The target was an ArsR family transcriptional regulator from a Candidatus Woesearchaeota archaeon.

Target sequence: MPKIGEKKIKKIKEEVLALLYDSPMNPLFTSKIADEIIRDEEFTLKILKELYTDGLINEIKTNQTGREFLARRKWTLKPTVYAQYKQLINH

Starting minibinder: MSVFETILSNIENDMSIPTLTLYAMSMYQENSEKLSVKDLRKILKAIKKRGKKLAKSAKKKDVRIFYKNFEKLKEMVKEKAEASGEEKLLNQ

All structures and binding outcomes here were computational predictions, and none was measured.

The first mutant was M25E, in the binder's second helix, where the methionine lay against target Q84. The mutation was predicted to worsen binding greatly, and the starting design remained the template, the best design so far on which each mutant was built. No reliable bound arrangement emerged, so there were no new contacts to inspect. Glutamate is costly to strip of water, and Q84 probably offered too little in return.

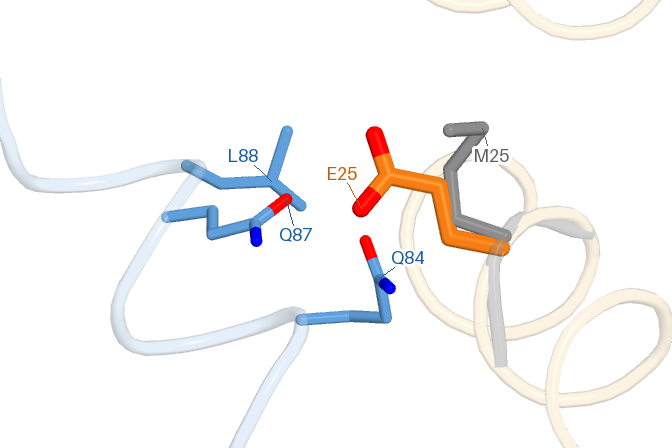
M25E overlaid on the template's pose near target Q84, Q87 and L88, with the old side chain in gray, the new one in orange and target residues in blue. The close-ups each come from a single predicted structure, whose polar contacts are dashed; the text goes by what most predictions agree on, which may be fewer bonds.

Farther along that helix, E30Y replaced a glutamate that formed a salt bridge with target K78 and rested on T80. The computed verdict was strongly unfavorable, and the mutant could not be placed on the target with any certainty. Tyrosine could not have kept the charge pairing, and its ring may also have been awkward to accommodate beside T80.

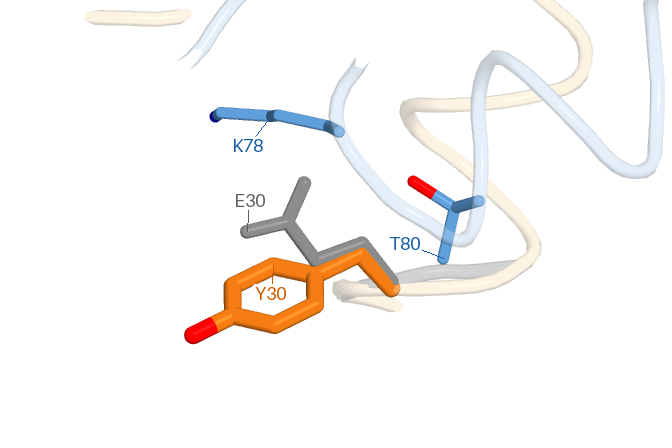
E30Y overlaid on the template's pose, with target K78 and T80.

K59R altered a binder loop residue that had no consistent contact with the target. Predicted affinity stayed about level with the template's, and the mutation was not kept. The arginine came near target K11, while binder R50 approached target K10. Both were pairings of positive charges, which offered no attraction and apparently cost little.

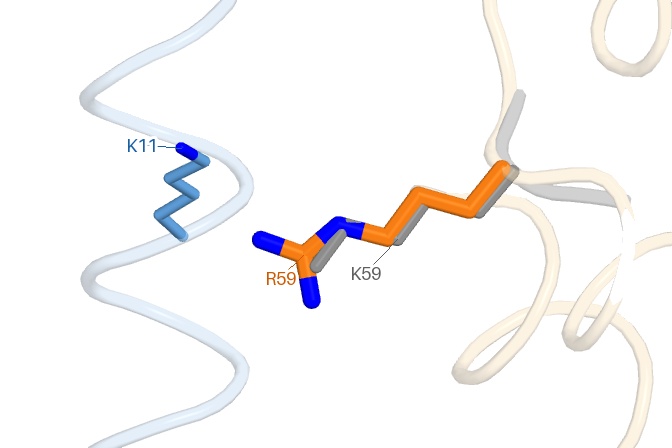
K59R, with target K11.

D14E lengthened a binder loop residue by one methylene. The aspartate lay against target E6 and K10, forming a salt bridge with the lysine while sitting close to the negative charge of the glutamate. Of the two designs, the template was by far the better predicted binder, and the mutant had no dependable binding mode. Since the charge was unchanged, reach was the likely problem: the longer side chain may have crowded the site or brought its carboxylate nearer E6.

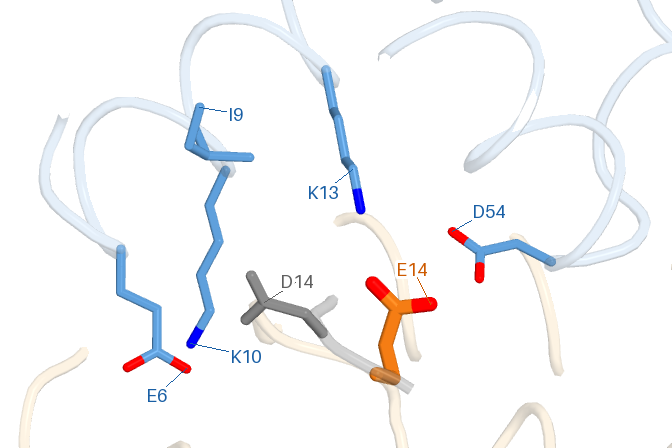
D14E overlaid on the template's pose, with target E6, I9, K10, K13 and D54.

L22Y changed a leucine in the second helix that nestled among target V81, Q84, Y85 and L88. The mutant was predicted to bind much worse, and its position on the target was unresolved. These residues form a largely hydrophobic patch on one face of a target helix, and a rigid ring tipped with a hydroxyl was probably a poor fit for the space that leucine filled.

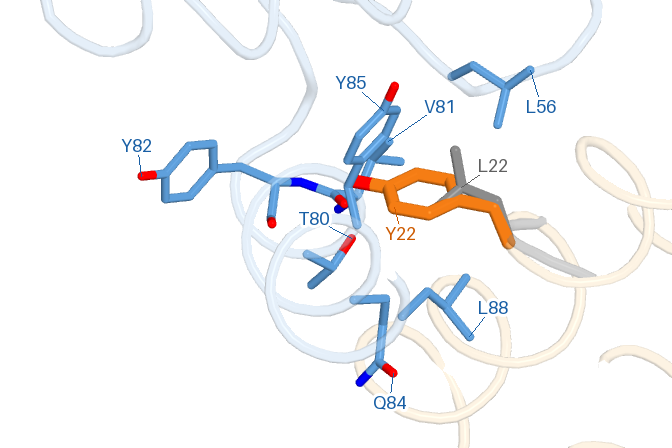
L22Y overlaid on the template's pose, with target L56, T80, V81, Y82, Q84, Y85 and L88.

In the binder's fourth helix, N69D replaced an asparagine that only grazed target L88. It was flagged for a large predicted loss of affinity, with no convincing complex. So marginal a contact did not explain the size of the effect, although a new charge beside a leucine, or a disturbance within the binder itself, could have contributed.

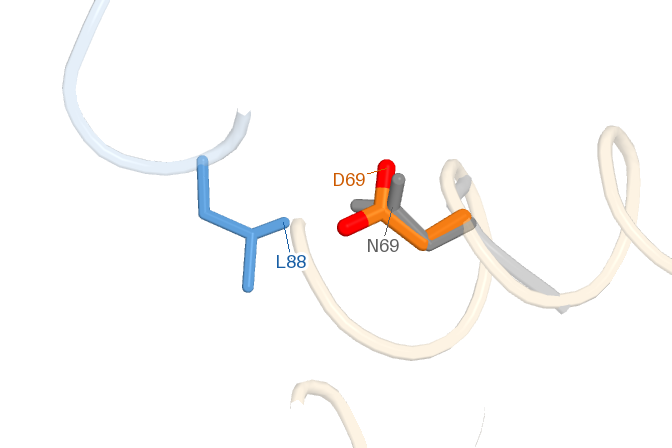
N69D overlaid on the template's pose, with target L88.

Next came S57E, in the third helix, where the serine had no regular partner on the target. This mutation improved predicted binding, and the mutant became the template. The glutamate found no regular partner either. Elsewhere, binder D14 no longer sat close to the charge of target E6, and binder S16 stopped leaning on target K10. The contacts gave no direct explanation, but glutamate favors a helix more than serine does and may have steadied the binder's fold.

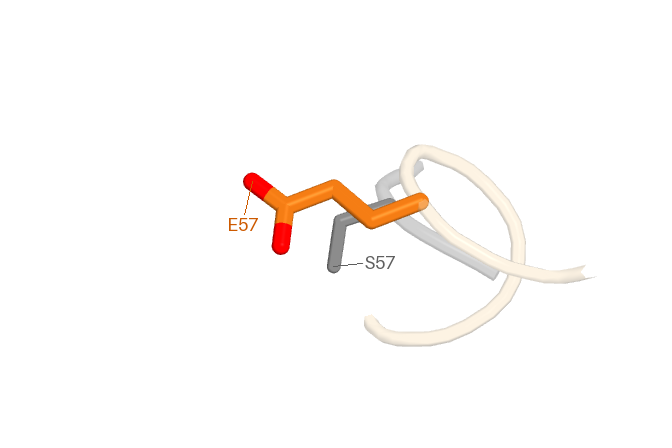
S57E, with no target residue near enough to be drawn.

M15H, made on the S57E template, replaced a loop methionine that rested against target D54. The computed effect was unfavorable, and the template stood. Histidine still touched D54 and gained a backbone hydrogen bond to target K10, while binder L22 reached target L56. However, binder N10 lost its hydrogen bond to the backbone of D54, and binder D14 again approached the charge of target E6. The stiffer, more polar side chain seemed to have shifted the loop at a net cost.

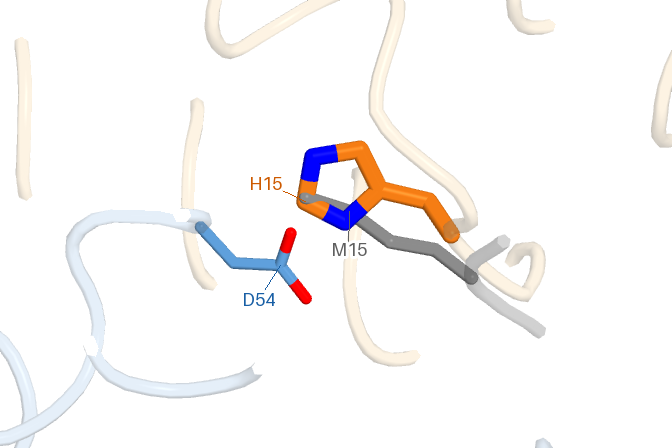
M15H, with target D54.

L22G removed the binder side chain that sat among target V81, Q84, Y85 and L88. Relative to the template, predicted affinity fell steeply, and no trustworthy complex was obtained. Glycine left nothing to cover the hydrophobic patch and probably loosened the second helix as well. Taken with the tyrosine result, this suggested that the site needed filling with a side chain of the appropriate size.

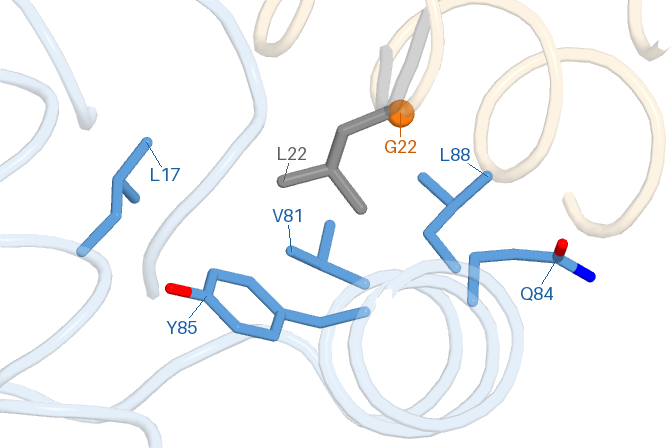
L22G overlaid on the template's pose, with target L17, V81, Q84, Y85 and L88.

P18V, near the start of the second helix, replaced a proline that just brushed target E14. Between template and mutant, the prediction favored the template. Valine made equally little contact with E14, and binder D14 once more lay near the negative charge of target E6. Proline often suits the first turn of a helix, so its value here may have been in holding the preceding loop in shape.

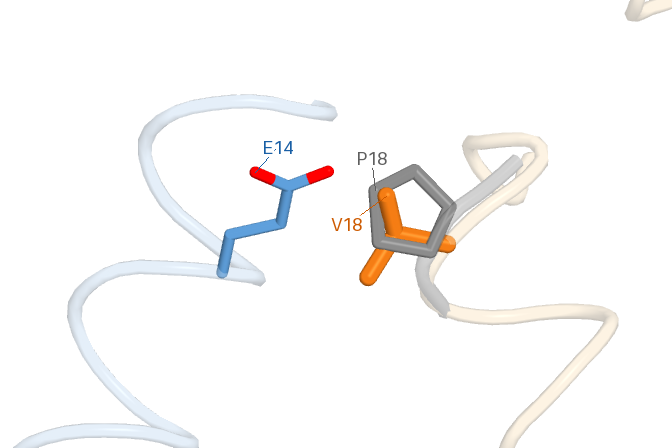
P18V, with target E14.

At the next position, T19I replaced a threonine that made only glancing contact with target E14, L17 and L56. The mutant was predicted to bind much better and took over as the template, carrying S57E with it. Isoleucine settled against target K13, E14 and L17. Binder S16 regained its contact with target K10, although binder D14 was also back beside the charge of target E6. Isoleucine keeps threonine's branched shape but trades the hydroxyl for a larger hydrocarbon group, which probably filled spare room against the leucine and the aliphatic stems of the two charged residues.

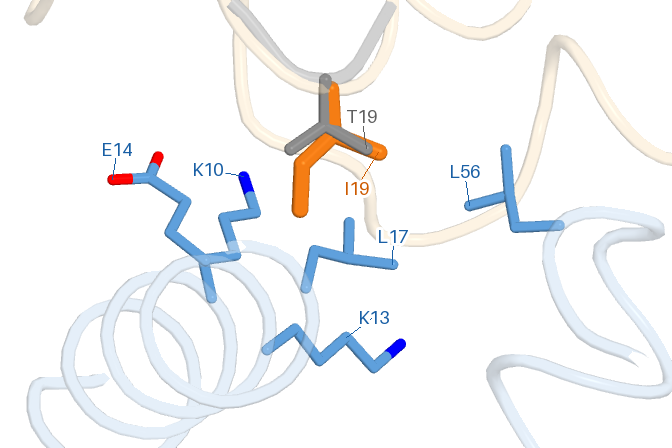
T19I, with target K10, K13, E14, L17 and L56.

L22I exchanged the binder leucine contacting target V81, Q84, Y85 and L88 for its isomer. The prediction signaled a large loss of affinity, so leucine stayed. Isoleucine kept V81, Y85 and L88 but lost Q84. Binder S16 gained a contact with target E14 and binder S26 a hydrogen bond to target T80, evidently without compensating. Size and hydrophobicity were essentially unchanged, which pointed to shape: branching next to the backbone probably matched the patch less well. Tyrosine, glycine and isoleucine all appeared to miss a fit particular to leucine.

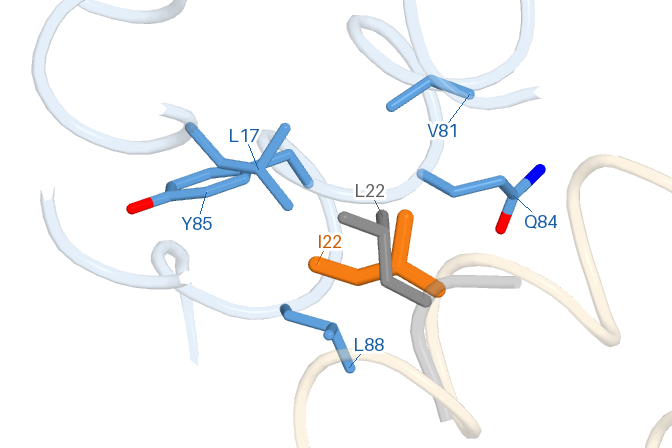
L22I, with target L17, V81, Q84, Y85 and L88.

One helical turn along, S26A removed the hydroxyl from a serine lying against target T80 and V81. It left predicted binding about where it was and was not carried forward. Alanine kept both contacts and also touched target Q84, while binder P18 settled against target E14. The hydroxyl therefore seemed dispensable, with either small side chain allowing the helices to approach closely.

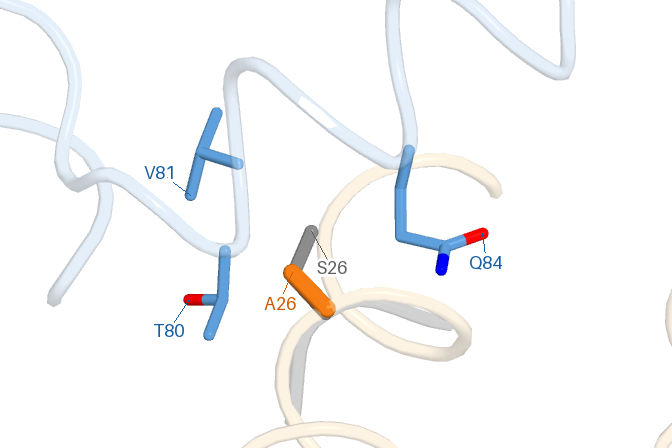
S26A, with target T80, V81 and Q84.

D14N neutralized the binder's loop aspartate. In this template it lay against target K10 and formed a salt bridge with it, made a backbone hydrogen bond to target K13, and sat near the like charge of target E6. The computed result was favorable, and D14N joined T19I and S57E in the template. Asparagine kept the backbone bond and rested against both E6 and K10, although the salt bridge was gone and binder N13 packed less closely against target D54. Relief from the repulsion with E6 apparently outweighed those losses. This agreed with D14E, which had kept the charge and added length.

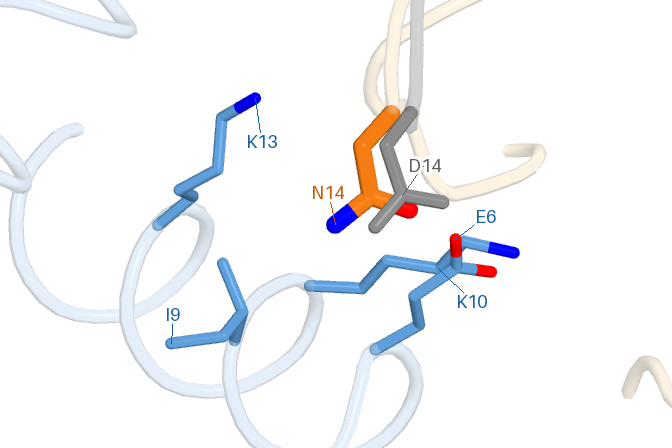
D14N, with target E6, I9, K10 and K13.

In the binder's first helix, N10L replaced an asparagine that touched target D54 and hydrogen-bonded to its backbone. Predicted affinity dropped below the template's, and the mutation was set aside. Leucine still lay against D54, but its side chain could not form the hydrogen bond. That was the likely cost, since an exposed backbone group needs a polar partner and gains little from hydrocarbon cover.

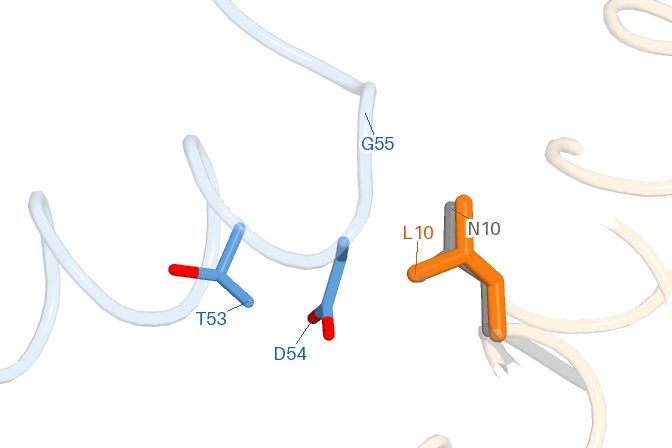
N10L, with target T53, D54 and G55.

M15Q put an amide of similar length in place of the loop methionine that lay on target D54. The template was the better predicted binder by a wide margin, and the mutant found no well-defined place on the target. With histidine also unfavorable, methionine's nonpolar character seemed to matter, perhaps in supporting the loop as much as in touching D54. The available contacts did not explain why glutamine fared so much worse.

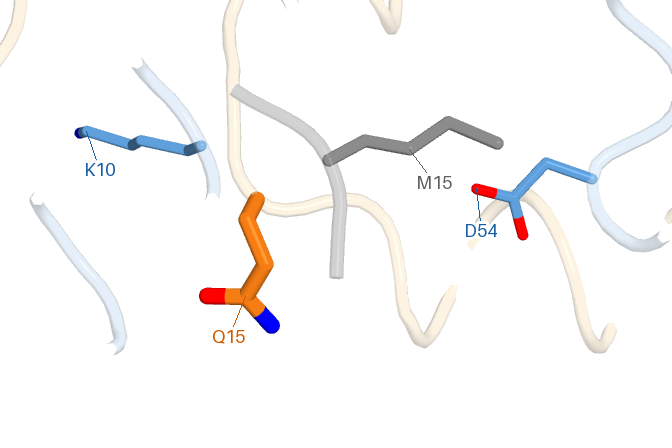
M15Q overlaid on the template's pose, with target K10 and D54.

The best design overall carried D14N, T19I and S57E. It was predicted to bind far better than the starting design, and its interface was modelled with confidence.

Final sequence: MSVFETILSNIENNMSIPILTLYAMSMYQENSEKLSVKDLRKILKAIKKRGKKLAKEAKKKDVRIFYKNFEKLKEMVKEKAEASGEEKLLNQ

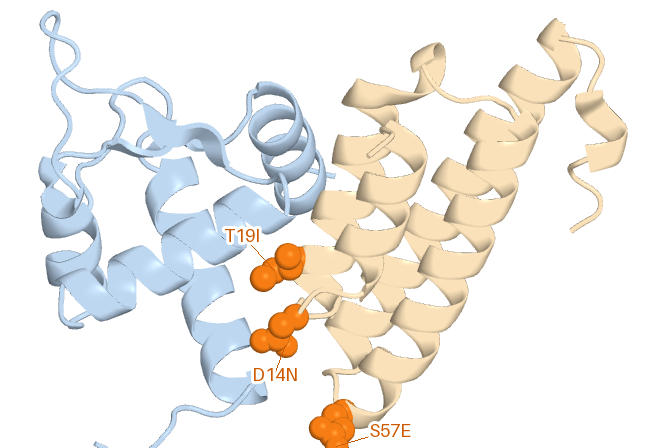
The final complex, with the target in pale blue, the binder in pale orange and the side chains that differ from the start as orange spheres.

The predictions favored a binder whose second helix presented closely fitting hydrophobic side chains. Position 22 preferred leucine against target V81, Q84, Y85 and L88, and position 19 preferred isoleucine to threonine against target K13, E14 and L17. Around these, binder T21 touched target L88, Y23 touched L56, M25 lay on Q84 and Q29 hydrogen-bonded to Q84, though of those only M25 was tested. Either serine or alanine suited position 26, and glutamate at 30 supplied a salt bridge to target K78.

In the first helix and the loop after it, the predictions favored asparagine at 10 to bond with the backbone of target D54, and a short, neutral amide at 14 between target E6 and K10. Binder N13 and S16, both untested, added hydrogen bonds to target D54 and E14, respectively. Methionine at 15 and proline at 18 were worth keeping, and glutamate at 57 appeared to help indirectly. The changes to avoid were a different size or branching at 22, a negative charge at 14, 25 or 69, a polar replacement at 15, and the loss of the hydrogen bond at 10 or the salt bridge at 30.